Scientist: The target is a bacterial DUF177 domain-containing protein: MLSLANIDISEIAEKEIAISGQIDPEEKQVALLLRDVNLLIQKPIDFHVELEGMGHGRIELSGWLRAEIQLECCHCLSLFDYPVEKDFIVDYLPAIKGNDEPGSLEITTDDIYVNNYTGNTLNILEEYCAQLVLAVPMMPRCHEECKGLCSQCGQNLNIKKCSCVSPQILEGEGKFSAISYRLSADS

The starting design is a 68-residue minibinder: QEYEDIREAMLERFFERLFRFFKALRENNNSPMAIKRFKRLLIAFAEQNGVPDEEFRELFDEFLEEIR

The predicted pose of the binder on its target:
Amino acid sequence: MLSLANIDISEIAEKEIAISGQIDPEEKQVALLLRDVNLLIQKPIDFHVELEGMGHGRIELSGWLRAEIQLECCHCLSLFDYPVEKDFIVDYLPAIKGNDEPGSLEITTDDIYVNNYTGNTLNILEEYCAQLVLAVPMMPRCHEECKGLCSQCGQNLNIKKCSCVSPQILEGEGKFSAISYRLSADS
Amino acid sequence: QEYEDIREAMLERFFERLFRFFKALRENNNSPMAIKRFKRLLIAFAEQNGVPDEEFRELFDEFLEEIR
């Protein structure tokens, strides 16, 4: 298996490189990036990448990934499988010493498609992991019409109606909000 | 107000996920320009989810406080 973390830049300068395969989510480098992010990925990640030198050290990455992530529904707390399919294009430029400061919000929309590298090797595994992190929906739902939890008793209303006379159905909000409890567990 | 409370909590959860990824980039892989990459991730997240400029500013200020 060709290492996505250690691609020789000199080979890219002479010709396009195209790679397809699977990323093992349990591989050490992947696990180190994703362990503390609380993403549950149990199946291999399918990918394709094309790398092309653009002159002056600029390398263009064109790629896609397909994955299945296990998520917790923000309304009813059920675990469900969420399919991810993403295409992306990113430029890699040599890193500039001393230019990694927290100071200002100077990055434009065009800059979000730019990464940096050092030395003679390219690590694109980090980008694939970043794309997975971005693919998690902000408000994950097991399905569009999820009924959530009862605000009085916590019953999953997709499974069974409860006899409570609550003025509102809890959709991850209330005195004992499931979303608040999950945020605590994540830290 | 109920919707806004849920949305705010989920926004904070996503920010925490991005920040943990930033720490992994910086600490475990010694990735170059990790701060700049994290800024890029925040902008991408904001665009993806239609986060208003004021909320985006608040997220960015929180990031600055976390890394000082």
């Amino acid at each position: 298996m060709l290492s996505l973390a250690n691609i020789d830049i000199s080979e890219i300068a002479e010709k396009e490189i195209a790679i397809s395969g699977q990323i093992d989510p349990e591989e050490k480098q992947v696990a180190l990036l994703l362990r503390d992010v609380n993403l549950l990925i149990q199946k291999p990640i399918d990918f394709h990448v094309e790398l092309e030198g653009m002159g002056h050290g600029r390398i263009e990455l064109s790629g896609w990934l397909r994955a299945e992530i296990q998520l917790e529904c923000c309304h009813c707390l059920s675990l469900f499988d969420y399919p991810v399919e993403k295409d992306f294009i990113v430029d890699y430029l040599p890193a500039i010493k001393g230019n990694d400061e927290p100071g200002s919000l100077e990055i434009t929309t065009d800059d979000i498609y730019v990464n940096n590298y050092t030395g003679n090797t390219l690590n694109i595994l980090e980008e694939y992991c970043a794309q997975l992190v971005l693919a998690v929906p902000m408000m994950p739902r097991c399905h569009e019409e999820c009924k959530g939890l009862c605000s009085q008793c916590g019953q999953n209303l997709n499974i069974k109606k409860c006899s409570c006379v609550s003025p509102q159905i809890l959709e991850g909000e209330g005195k004992f909000s499931a979303i608040s409890y999950r945020l605590s567990a994540d830290s | 107000q109920e919707y806004e409370d849920i949305r705010e909590a989920m926004l904070e959860r996503f920010f925490e996920r991005l920040f943990r990824f930033f720490k992994a980039l910086r600490e475990n892989n010694n990735s170059p320009m990790a701060i700049k990459r994290f800024k890029r991730l925040l902008i991408a997240f904001a665009e993806q989810n239609g986060v208003p400029d004021e909320e985006f500013r608040e997220l960015f200020d929180e990031f600055l406080e976390e890394i000082r």

Where does it sit?

Colleague: Its first helix covers a hydrophobic stretch of the target, including L33, V37, V133, L134 and M138. Its second meets target D100, I107, I112 and E126, and its third touches the target's P102–L105 loop. All structures and outcomes here are predictions, with no experiments behind them. Each trial is compared with the reference, the best design so far.

Scientist: Binder A44, in helix 2, rests on target L134. Should A44→T go into affinity maturation?

Colleague: No, it is predicted to undermine binding. Threonine still touches L134, but binder F14 loses target M138. A branched, polar side chain may fit this hydrophobic spot poorly.

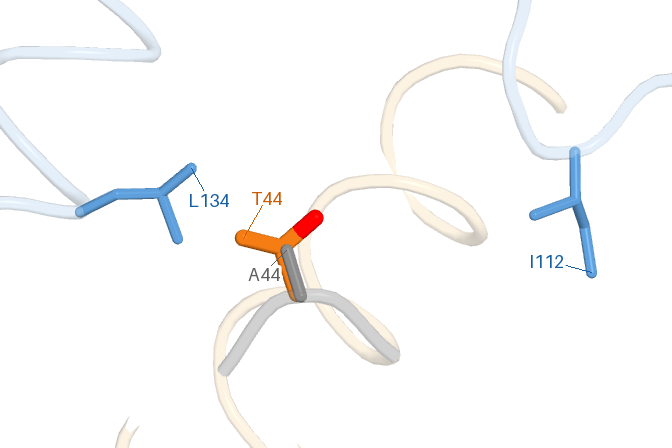
A44→T beside target I112 and L134, with the old side chain gray, the new one orange and target residues blue. Dashes in these pictures mark polar contacts in a single prediction; only those that persist from model to model count as bonds in the text.

Scientist: Binder I43, also in helix 2, packs against target I107 and I112. How does I43→F compare with the reference?

Colleague: It is expected to bind more poorly. The ring keeps both partners, but binder loop residues S31 and P32 lose their contacts. Perhaps its bulk changes how the helix sits.

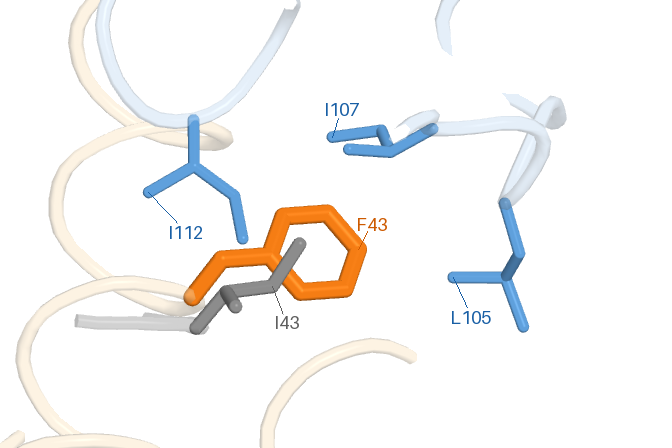
I43→F with target L105, I107 and I112.

Scientist: Binder N28, late in helix 1, hydrogen-bonds to the backbone of target L32. Is binding better after N28→L?

Colleague: No, the prediction is worse. Leucine touches target Q29, L32, L33 and E126, but its side chain cannot hydrogen-bond. The added packing apparently fails to make up for that.

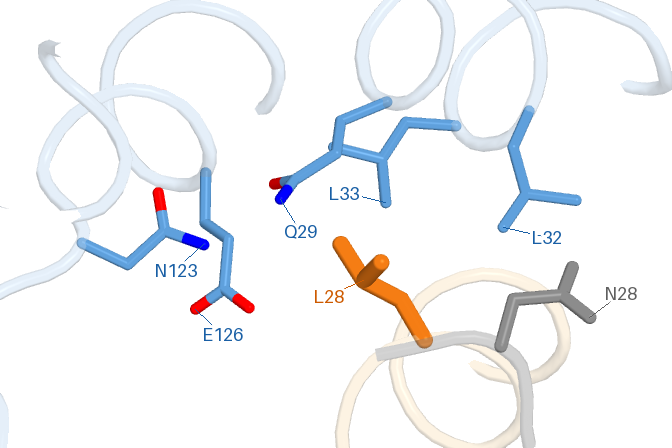
N28→L with target Q29, L32, L33, N123 and E126.

Scientist: Binder A9, in helix 1, has no steady target contact. Does A9→L strengthen or weaken binding?

Colleague: It is predicted to weaken it. Leucine reaches target L183, while the binder's S31 and P32 lose their partners. The local contacts don't explain those distant losses.

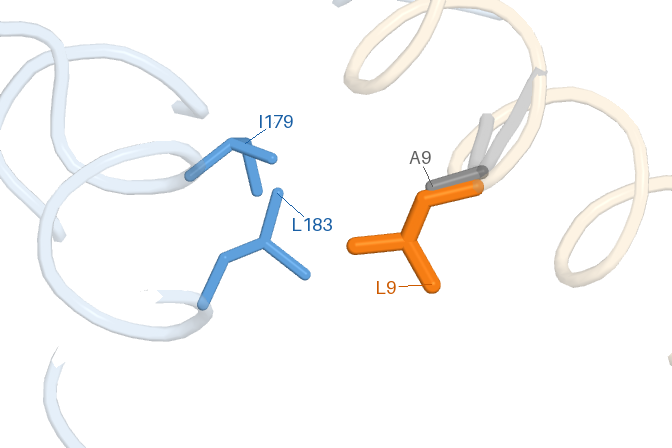
A9→L with target I179 and L183.

Scientist: Binder F56, in helix 3, lies against target L105. Does F56→H hold on more tightly?

Colleague: No, its predicted grip is far looser. The binder shifts, and histidine meets target M138 instead. The more hydrophobic phenylalanine may help position the helices.

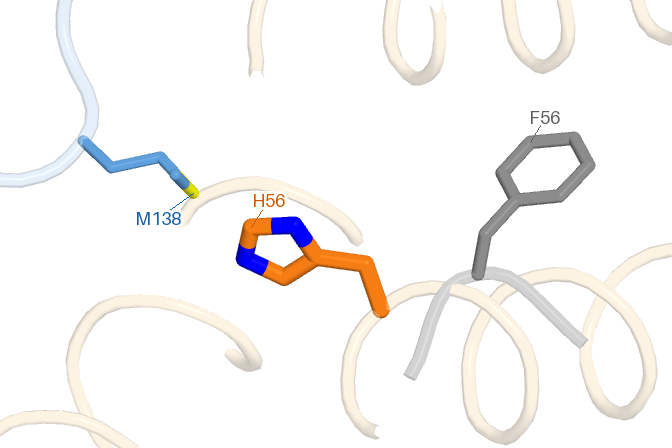
F56→H near target M138, with the old binder laid onto the new pose.

Scientist: Binder K36, in helix 2, hydrogen-bonds through its backbone to target D100. Should K36→R go forward?

Colleague: Yes, it boosts predicted binding and becomes the reference. The backbone bond stays. The gains lie in helix 1, where binder I6 meets target C74, R7 meets M138, and R13 forms a salt bridge with E72. How arginine brings that about is unclear.

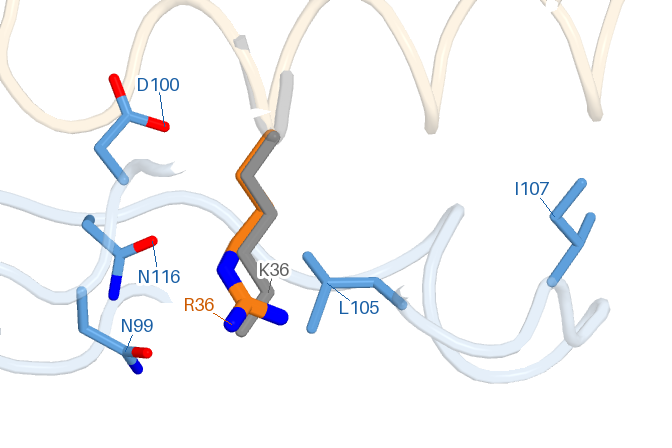
K36→R with target N99, D100, L105, I107 and N116.

Scientist: Binder M10, in helix 1, nestles against target C74, M138 and M139. Does M10→L bind more poorly or more strongly?

Colleague: Far more poorly, by prediction. Leucine keeps M139 and gains target I179, but loses C74 and M138. Binder Y3 and I6 also lose contacts. Methionine's long, flexible chain probably fits this sulfur-rich patch better.

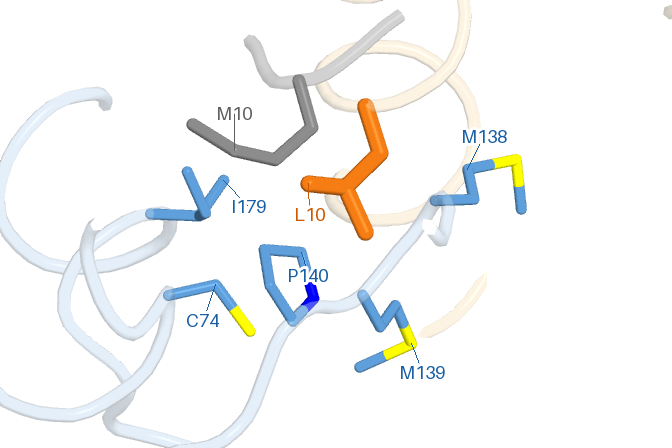
M10→L with target C74, M138, M139, P140 and I179.

Scientist: Binder R37, in helix 2, forms salt bridges with target E126 and E127. Is binding better after R37→N?

Colleague: Predicted binding is about unchanged, so the reference stays. Asparagine gives up both bridges and only grazes target N115. A new hydrogen bond from binder R36 to target N116 may compensate.

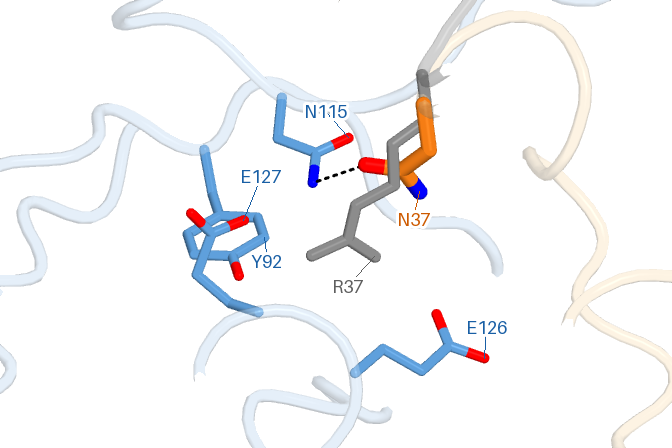
R37→N with target Y92, N115, E126 and E127.

Scientist: Binder A34 starts helix 2, its backbone hydrogen-bonded to target D100. Does A34→G strengthen or weaken binding?

Colleague: It is predicted to weaken it greatly. That bond survives, but nearby binder N29, S31 and P32 lose contacts. Glycine's flexibility may unsettle the helix and the loop before it.

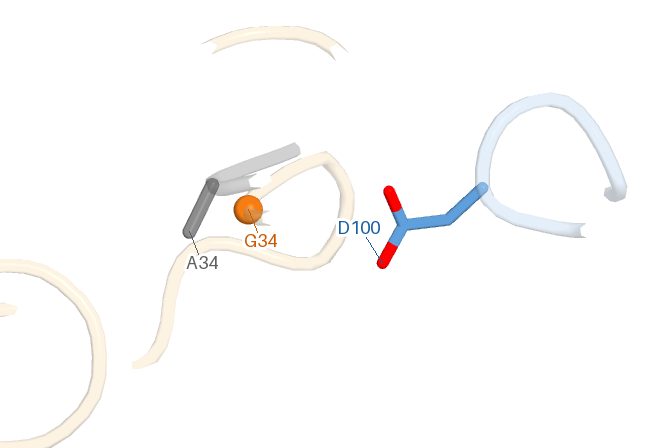
A34→G with target D100.

Scientist: Binder R36 also has a backbone bond to target D100. Does R36→Y hold on more tightly?

Colleague: No, the modelled grip loosens sharply. Tyrosine packs against target I107, but the D100 bond disappears and the binder shifts. A rigid ring may not fit where lysine and arginine can bend.

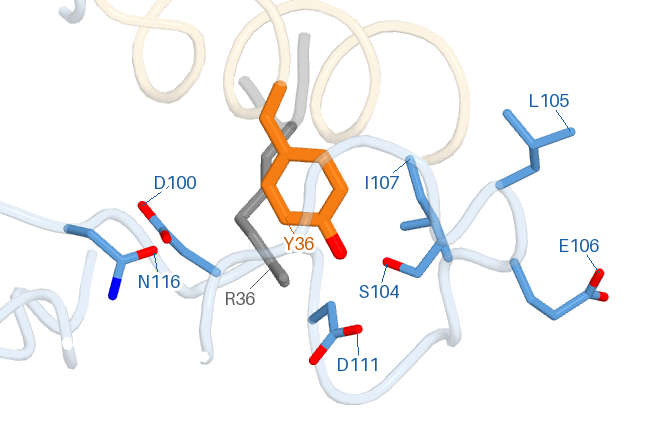
R36→Y with target D100, S104, L105, E106, I107, D111 and N116.

Scientist: Back to binder R37, which pairs with target E126 and E127. Should R37→K go forward?

Colleague: Yes, predicted binding improves, making K36→R/R37→K the reference. Lysine keeps the E126 bridge, while binder R36 now packs against target I107 and hydrogen-bonds to N116 and the V114 backbone. Both asparagine and lysine may leave R36 more room, but only lysine retains the charge.

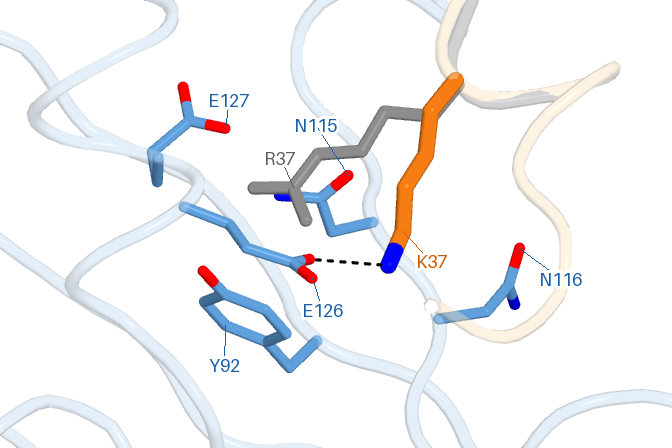
R37→K with target Y92, N115, N116, E126 and E127.

Scientist: Binder I43 now touches target I107, T109 and I112. How does I43→F compare with this reference?

Colleague: It is again expected to bind more poorly. The ring trades target T109 for T108. Binder R36 gains a salt bridge to target D111 but loses I107 and N116. Both trials suggest the ring disturbs other contacts.

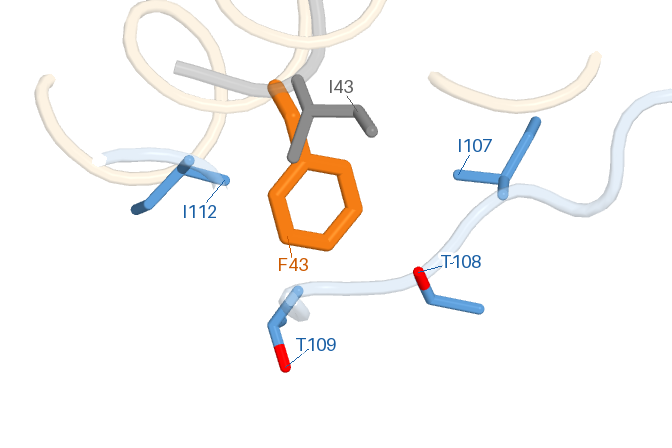
I43→F with target I107, T108, T109 and I112.

Scientist: Binder R36 now engages target D100, L105, I107, V114 and N116. Is binding better after R36→N?

Colleague: No, it is computed to be worse. Only the backbone bond to D100 remains. Asparagine is probably too short to reach the others.

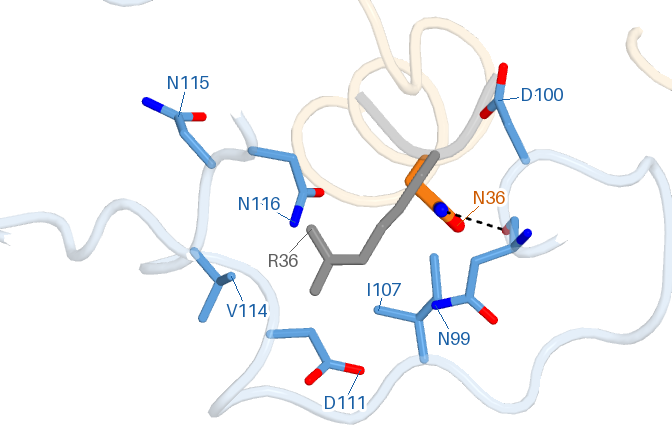
R36→N with target N99, D100, I107, D111, V114, N115 and N116.

Scientist: Binder Q48, late in helix 2, hydrogen-bonds to the backbone of target L134. Does Q48→Y strengthen or weaken binding?

Colleague: It is predicted to weaken it severely. Tyrosine finds no steady partner, and the binder shifts. Glutamine's amide likely anchors this end of the helix.

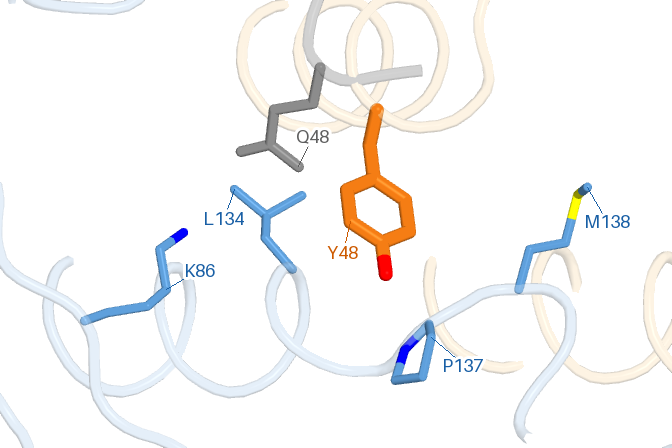
Q48→Y with target K86, L134, P137 and M138.

Scientist: Binder A9 still lacks a steady partner. Does A9→E hold on more tightly?

Colleague: Its predicted grip stays similar, so we keep alanine. Glutamate makes no steady contact either, and presumably faces solvent.

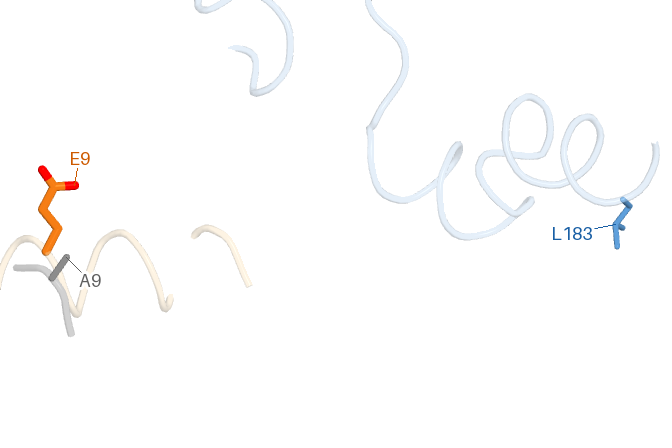
A9→E near target L183.

Scientist: Binder F21, in helix 1, packs among target L33, L34, V37, C129, A130 and V133. Should F21→A go forward?

Colleague: No, predicted binding is far worse, and the binder can no longer be placed reliably. There are no new contacts to trust, but losing the ring probably leaves this hydrophobic pocket empty.

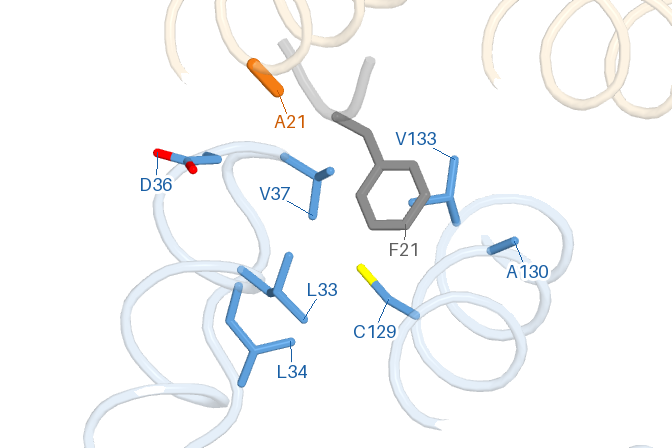
F21→A with target L33, L34, D36, V37, C129, A130 and V133.

Scientist: Binder F60, in helix 3, just brushes target P102. Does F60→Y bind more poorly or more strongly?

Colleague: Predicted binding is comparable, so the reference stays. Tyrosine touches target L105, while binder F14 loses target L134. This edge position seems to tolerate a hydroxyl.

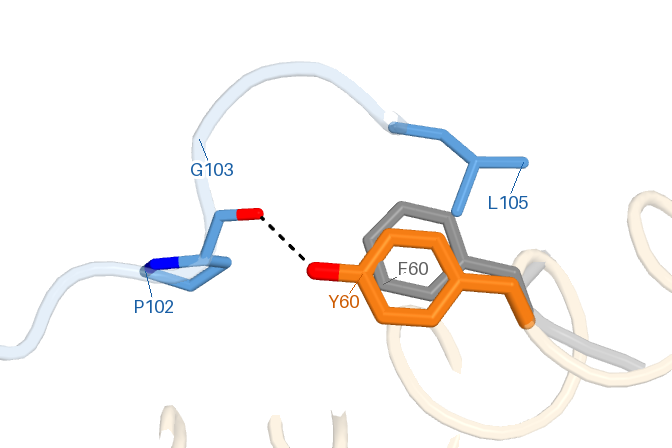
F60→Y with target P102, G103 and L105.

Scientist: Which design comes out best?

Colleague: K36→R/R37→K, which ranks above the start and has a confidently predicted interface: QEYEDIREAMLERFFERLFRFFKALRENNNSPMAIRKFKRLLIAFAEQNGVPDEEFRELFDEFLEEIR

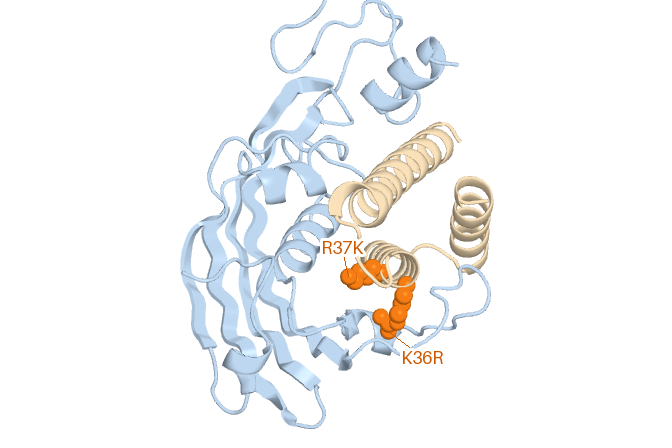
The final complex, with the target pale blue, the binder pale orange and the substituted side chains as orange spheres.

Scientist: So what does this target want from a binder?

Colleague: The predictions favor well-fitted hydrophobic side chains: binder F21 in the pocket around target L33 and V133, flexible M10 against C74, M138 and M139, I43 against I107 and I112, and small A44 against L134. They also favor keeping binder A34 and F56, possibly for structural support.

Among polar residues, they prefer the amides of binder N28 and Q48, which bond to the target's backbone. Arginine at 36 reaches target V114 and N116 when paired with lysine at 37, which bridges to E126.

They argue against shrinking binder F21, putting glycine at 34, or adding rings at 36, 43 or 48. Binder position 9 tolerates glutamate and 60 tolerates tyrosine, without gain. Extra hydrophobic contact is no guarantee either, since leucine at 9 or 28 touches more of the target yet lowers predicted binding.